Fitting a helical minibinder to a STAS/SEC14 domain protein

A surface that mixes exposed aromatic and aliphatic side chains with charged ones asks two things of a binder: cover the greasy parts closely, and avoid stranding a charge away from both water and a partner. That is the problem posed by this site on the STAS/SEC14 domain-containing protein from Chloroflexi bacterium RBG_13_60_9. All the structures and binding outcomes here are computational estimates, and none has been measured.

The target sequence: MDQRELMITMEEKPNYLYVYTSGIRTRDTVKEITMKVFTAALEKHLSKVLIDIRDLNGLFGFLDIYFFVTEVLKDLHGKGVDQVAVIDIRRSPRPSWFLEPVAQHRGFNFRVFAEDESARKWLSG

The starting binder, 68 residues long: PSPRRRFLFSKAKFLVRLFTRIFMADASEEERREAEREAERKMEGMGEEELERAAEFFGSEFVAAFNN

Modelled complex:
């Protein structure tokens, strides 16, 4: 099995969409994941998303976050998904932890967690 | 490249360096330098107007991060 190919797995839970993804993280694959996840959540009338990106590899730097927020998330604000929990590796060099404050300042309720349990608790309450 | 583009490039580069110090404080110096170089490489393909928008974005997020 080629771990470099983009894989997106989705499972409907009672109150949120669970997403697992793996492969190479690029500007294009992150956009693809985001659009597919939001489309699926909206089709299922789920306002909450839990997405596990720990197996997404590759550099996703500050300019990529700039494009993601200004080009992708901008068009998704207020569309029905109002809470997104992201599970990512806690290691400092993964700038996804920069995404949390940037998204929140723009009214998008994103939070990044290092493990499943804390993310699930936040989505429950 | 125009003097205005060169100024905006330098400003955006400076702001990215500030962000590596804030959000990558626990990273190695090599990792921070690579993040800065990667951002610089991407900025080299950006025009003056896009550099201005990126500099404004990072500037506003720097102020917001400082207030949180």

The site is mostly helical, with F62, L63, Y66, F98 and V102 supplying nonpolar surface and D64, H105 and R106 supplying polar groups. A target loop carrying S92, P93 and R94 adjoins it. The binder brings three helices to this surface. Each variant is made from, and compared with, the best design so far, which I call the parent sequence.

The predicted affinity conferred by D26->P + E61->A trails far behind that of the parent sequence, here the starting binder. In the parent, loop residue D26 only grazes target S92, while E61 on helix 3 lies against target V102, hydrogen bonds to H105 and forms a salt bridge with R106. The variant has no reliable bound pose. Alanine can make neither polar interaction, which makes it the natural suspect, but proline could also distort the loop, and this pair cannot separate the two.

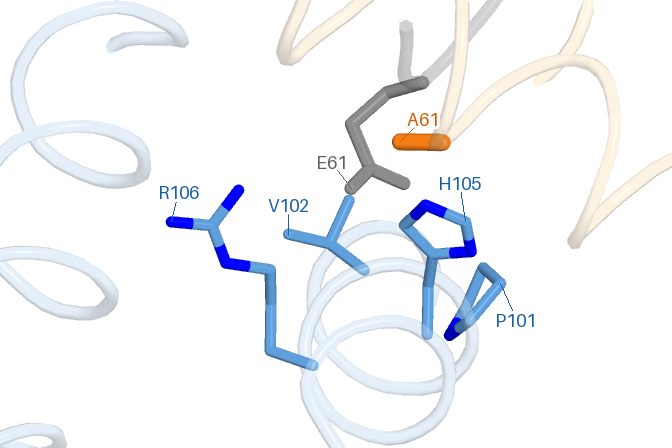
E61->A beside target P101, V102, H105 and R106, with the old side chain gray, the new one orange and the target's residues blue. In every panel, a dashed line is a polar contact in that particular model; the text follows the consensus of the predictions, so the two can differ.

In the F19->L variant, predicted recognition of the target is better. Position 19 on helix 1 rests against target F62 and F98 with either side chain, but its surroundings shift. Binder V16 now reaches target F62, M24 reaches R94 and F58 reaches Y66. Binder E31 and A64 lose their packing on target P93 and H105, and K42 is no longer near the like charge of target R27. My inference is that a smaller aliphatic group fits the two target rings more easily than another ring does, letting the helices settle. L19 is carried forward.

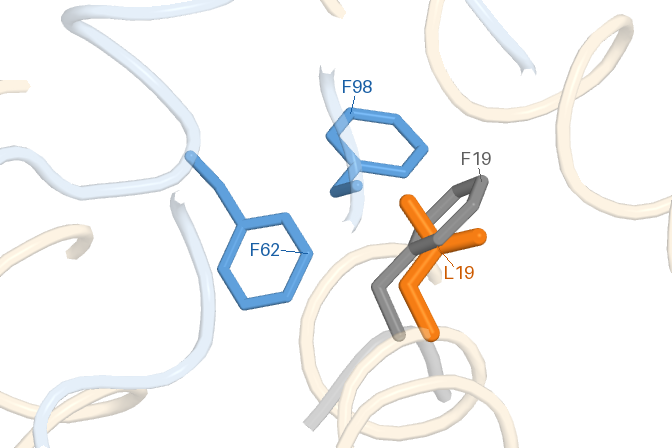
F19->L with target F62 and F98.

For E38->D + S60->E, the prediction is a probable improvement. On helix 3, S60 hardly reaches target R106, whereas the longer, negatively charged E60 forms a salt bridge with it. On helix 2, D38 still touches target L59 and still sits near the like charge of target D64, and binder A35 picks up target F62. The new salt bridge is an appealing explanation, but neither substitution is tested alone, so the credit belongs to the pair. Both join L19 in the parent sequence.

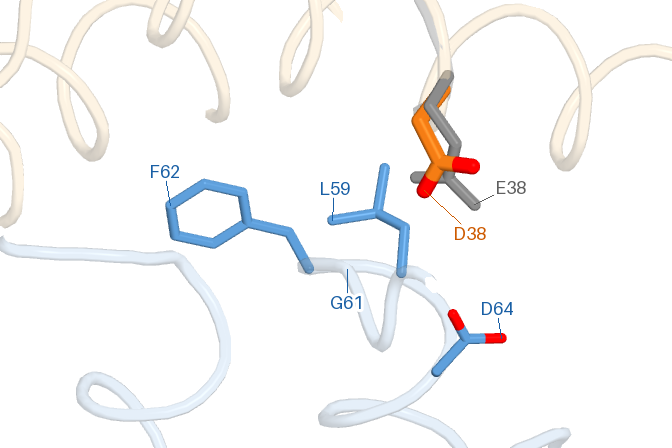
E38->D with target L59, G61, F62 and D64.

The computed effect of F14->Y on binding is neutral. This helix 1 position makes no lasting contact with the target as either residue, so the added hydroxyl finds no partner there. Binder A27 gains a contact with target P93 to no evident benefit, and F14 stays.

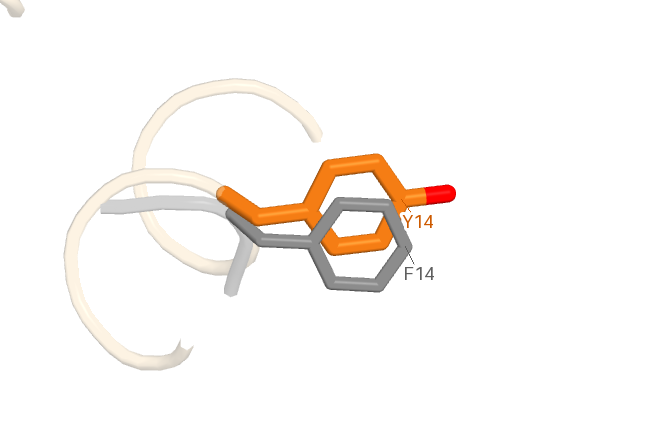
F14->Y, with no target residue close enough to draw.

With M24->L + E61->L, binding is expected to decrease relative to the parent sequence. Loop residue 24 trades target F62, R94 and P95 for P93 and F98. L61 keeps target V102 but gives up F98, the hydrogen bond to H105 and the salt bridge with R106. Elsewhere, binder F57 gains target I65, while A35 leaves F62 and F58 leaves Y66. Leucine can imitate the hydrocarbon stem of glutamate but not its carboxylate, a plausible cause of the decline, although the loop has changed too. Neither substitution is kept.

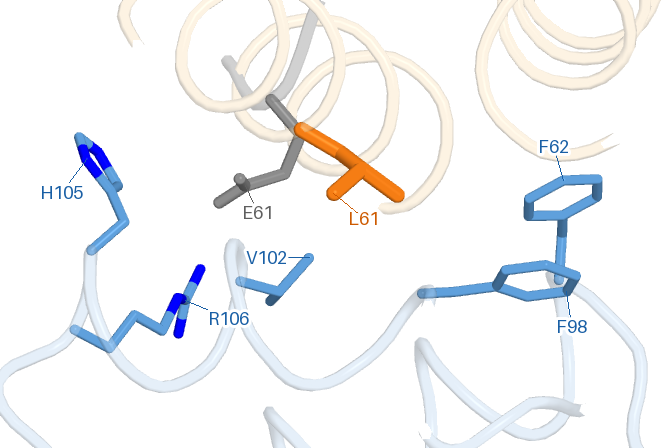
E61->L with target F62, F98, V102, H105 and R106.

Under A65->I, the modelled interface becomes neither stronger nor weaker. Alanine at this helix 3 position has no persistent contact, and isoleucine extends to target F98. Binder F58 also gains F98, and F23 gains target W97, but binder T20, M24 and A35 all come off target F62. This looks like packing moved from one aromatic patch to another with no net gain, and the parent keeps A65.

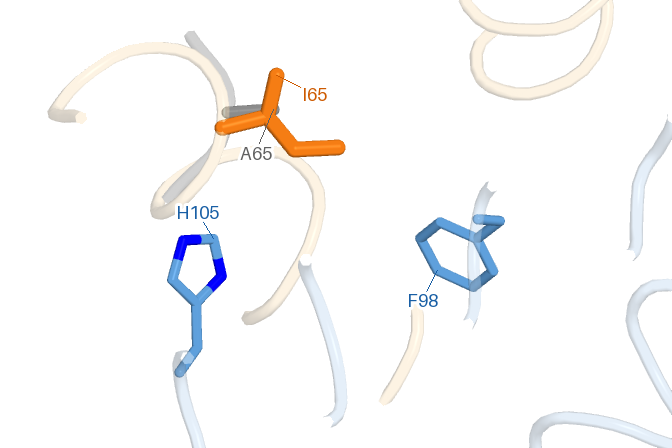
A65->I with target F98 and H105.

The affinity predicted for E61->D trails that of the parent sequence. This is an informative comparison, because the charge is preserved and the side chain is just one methylene shorter. D61 retains target V102 and the salt bridge with R106, yet loses F98 and the hydrogen bond to H105. Binder M24 and A35 also slip off target F62. I infer that charge alone is insufficient, and that glutamate's length lets it lie along the nonpolar surface while reaching both polar partners. E61 stays.

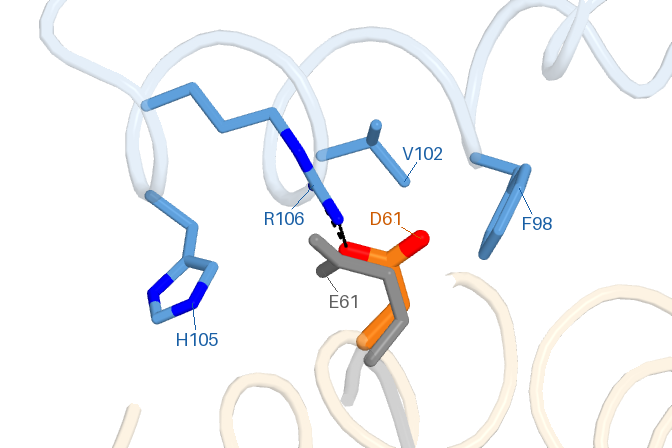
E61->D with target F98, V102, H105 and R106.

In the R53->Y + E61->M variant, predicted recognition of the target is far poorer. Binder R53 only brushes target Y66 in the parent, and the variant yields no dependable pose to inspect. Methionine has the reach of glutamate but cannot pair with target R106, so the result agrees with a need for the carboxylate at 61. The tyrosine may contribute as well, and both are dropped.

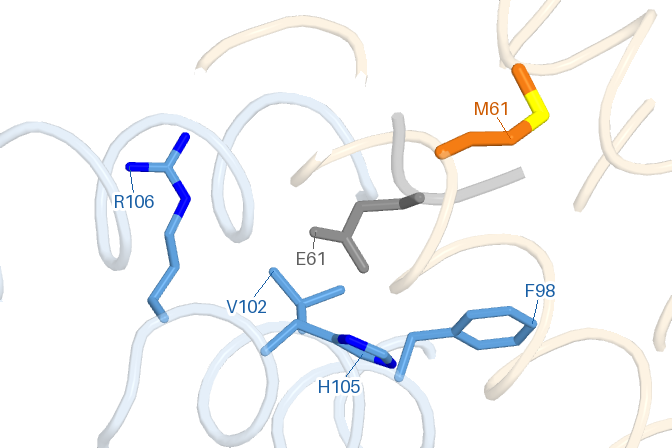
E61->M with target F98, V102, H105 and R106.

For F57->K + E60->W, the prediction is a probable impairment, and a large one. The ring of binder F57, on helix 3, normally nestles among target Y66, V69, T70, V102 and R106, with E60 pairing with that same arginine. No convincing complex emerges for the variant. Lysine would put a positive charge into a largely nonpolar pocket beside R106, while tryptophan would replace a salt bridge with bulk. Either could be damaging, and the parent sequence is retained.

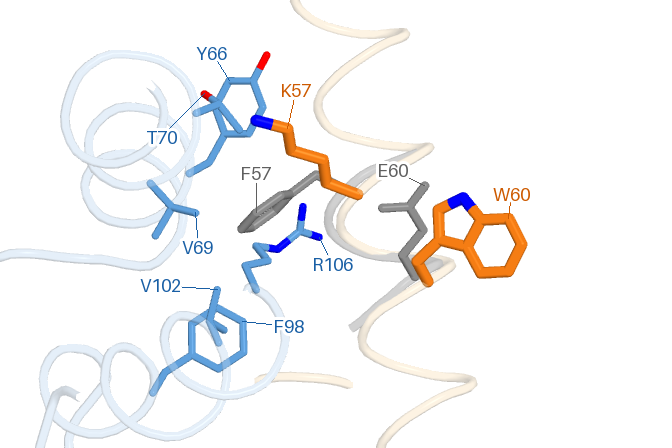
F57->K + E60->W laid onto the earlier design's pose, with target Y66, V69, T70, F98, V102 and R106.

The effect of G59->H on binding is predicted to be neutral. Although its neighbors in the binder sequence engage the target, position 59 does so with neither residue, presumably because the turn of the helix points it elsewhere. The contact between binder A35 and target F62 disappears without apparent cost. G59 remains.

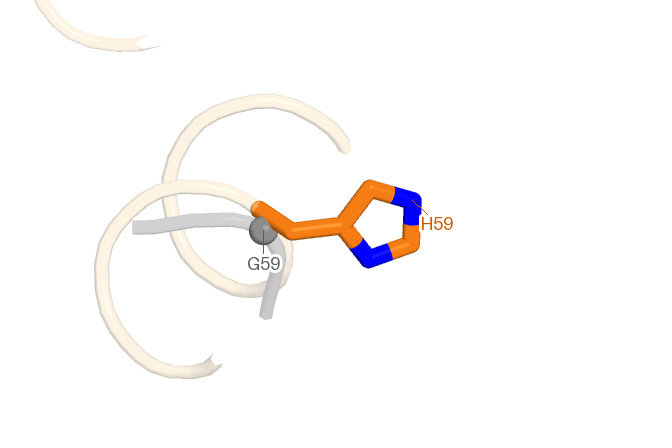
G59->H, with no target residue near enough to be shown.

Once M24->R + E34->D is introduced, binding is expected to fall far below that of the parent sequence. The binder adopts a different pose, in which neither new residue holds a contact. In the parent, M24 lies against target F62, R94 and P95, while E34 on helix 2 merely skims target L59. Arginine would bring a positive charge to a nonpolar spot next to R94, so I suspect it more than the aspartate, though neither is isolated. The pair is discarded.

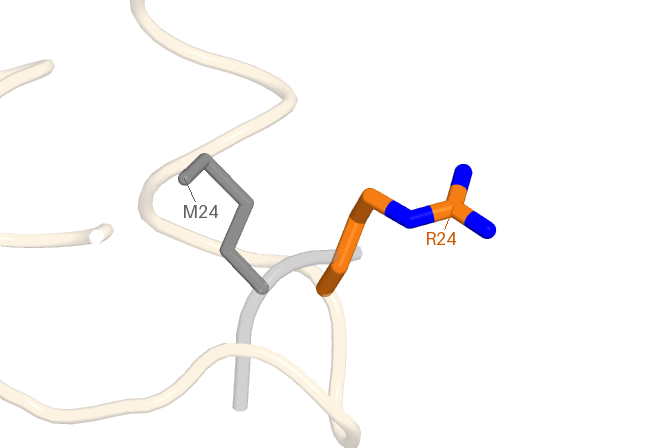
M24->R with the old binder laid onto the new pose, where no target residue is close enough to draw.

Under A64->L, the predicted interface is about as strong as before. Alanine at this helix 3 position touches target H105 in the current parent, and leucine does the same, while binder F58 gains target F98. There seems to be room for a larger side chain but no reward for it, so A64 stays.

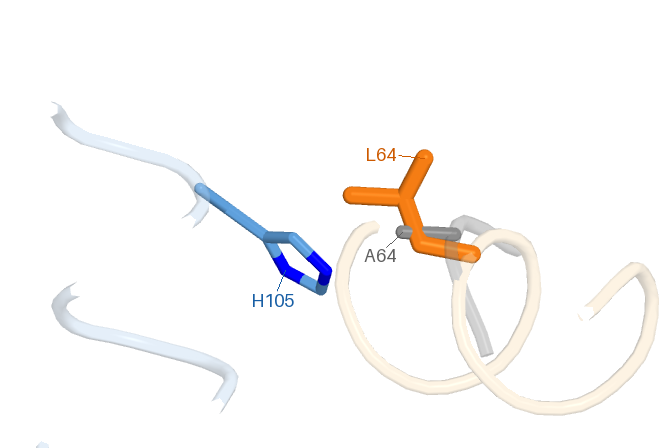
A64->L with target H105.

The computed affinity conferred by A54->L + N68->Q about equals that of the parent sequence. On helix 3, L54 keeps alanine's contact with target Y66 and adds L63, while the terminal residue 68 loses its faint touch on target H105. Meanwhile binder V16 and A35 leave target F62, and F58 leaves Y66. The extra bulk may simply displace existing packing, and neither substitution is adopted.

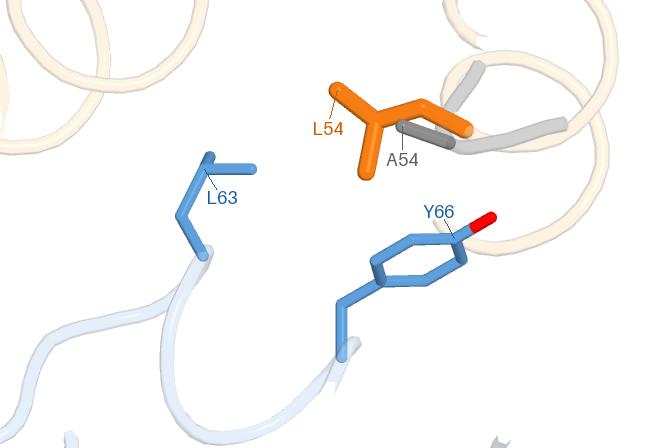
A54->L with target L63 and Y66.

In the D26->L variant, predicted recognition of the target is intact. Binder D26 rests on target P93 in this parent, and leucine, despite being more hydrophobic, only grazes it. The aspartate therefore seems dispensable, which fits E61->A being the larger problem in the first variant, although leucine says little about what proline does to a backbone. D26 is kept.

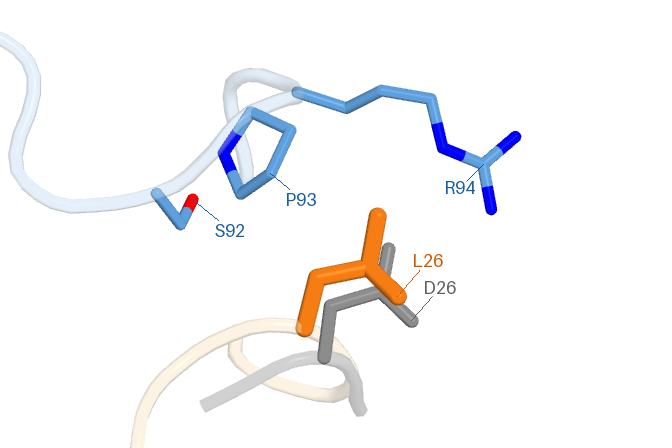
D26->L with target S92, P93 and R94.

R37->E + A64->L is predicted to be a probable wash. Position 37 on helix 2 has no regular target contact with either charge. L64 behaves as it does alone, lying against target H105 while binder F58 gains F98, and binder A35 loses target F62. The charge reversal thus appears to matter little, and the parent is unchanged.

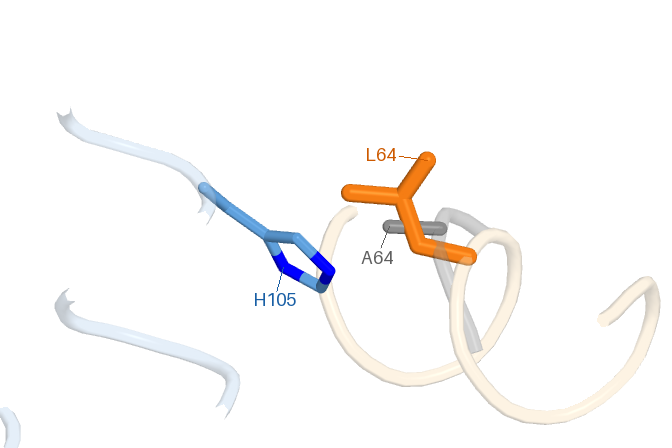
A64->L, from the variant that also carries R37->E, with target H105.

The modelled effect of M24->L alone is neutral. Leucine keeps target F62 and exchanges R94 and P95 for P93, while binder A35 comes off F62. Another nonpolar side chain can apparently do methionine's job in this loop. That points to E61->L as the main liability in the earlier M24->L + E61->L variant. M24 stays.

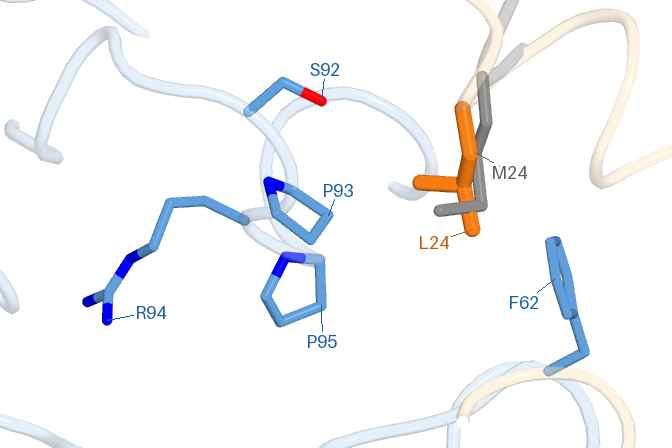
M24->L with target F62, S92, P93, R94 and P95.

With E34->R, binding is expected to stay level with the parent sequence. Both side chains just brush target L59, and no other contact changes. If binder position 34 tolerates a reversed charge, the mild E34->D is an unlikely cause of the earlier change of pose, which strengthens the case against M24->R. E34 is retained.

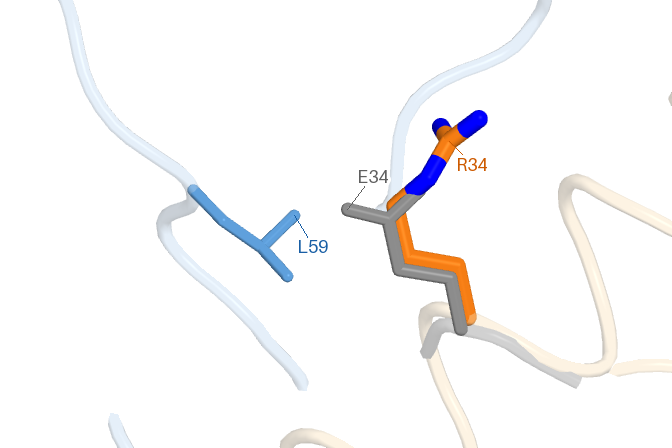
E34->R with target L59.

Under L19->I, the interface is predicted to be neither stronger nor weaker. Isoleucine meets target F62 and F98 as leucine does, though binder V16 loses F62. The two isomers perform alike, consistent with this spot favoring a medium aliphatic side chain over phenylalanine without much regard to branching. L19 stays.

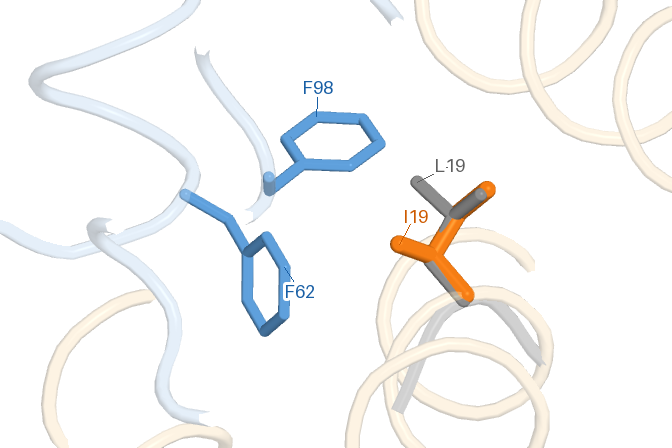
L19->I with target F62 and F98.

The best design overall is the starting binder with F19->L + E38->D + S60->E. Its modelled interface is confident, and its predicted binding is far better than at the start.

The final sequence: PSPRRRFLFSKAKFLVRLLTRIFMADASEEERREAERDAERKMEGMGEEELERAAEFFGEEFVAAFNN

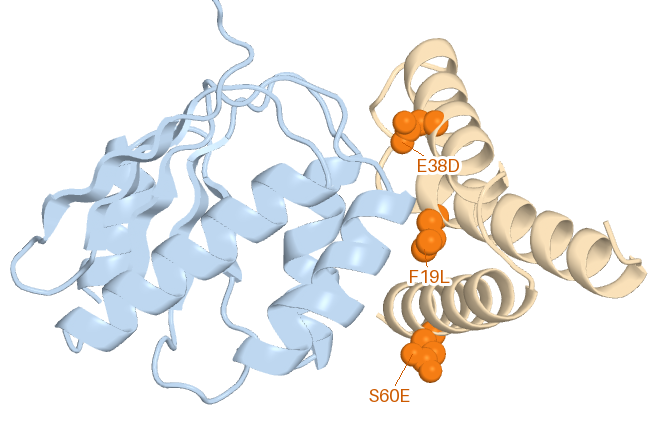
The whole final complex, with the target pale blue, the binder pale orange and the side chains that differ from the start shown as orange spheres.

The predictions favor a binder that covers the target's hydrophobic surface and offers acidic side chains to its R106. Against target F62 and F98, they favor leucine or isoleucine at binder position 19 and a nonpolar residue such as methionine or leucine at 24. Binder F23, M43, M46, F57 and F58 supply much of the remaining packing, though only F57 is varied, and never alone. The clearest polar preference is glutamate at 61, long enough to reach both target H105 and R106. Glutamate at 60 is favored together with aspartate at 38, and binder K42 pairs with target D64 in the final model.

The predictions argue against shortening E61 or removing its charge and, on the evidence of paired substitutions, against a positive charge at binder position 24 or 57. Extra hydrophobic bulk at 26, 54, 64 or 65 brings no expected gain, nor do the substitutions tried at 14, 34, 37 and 59, which have little or no contact with the target.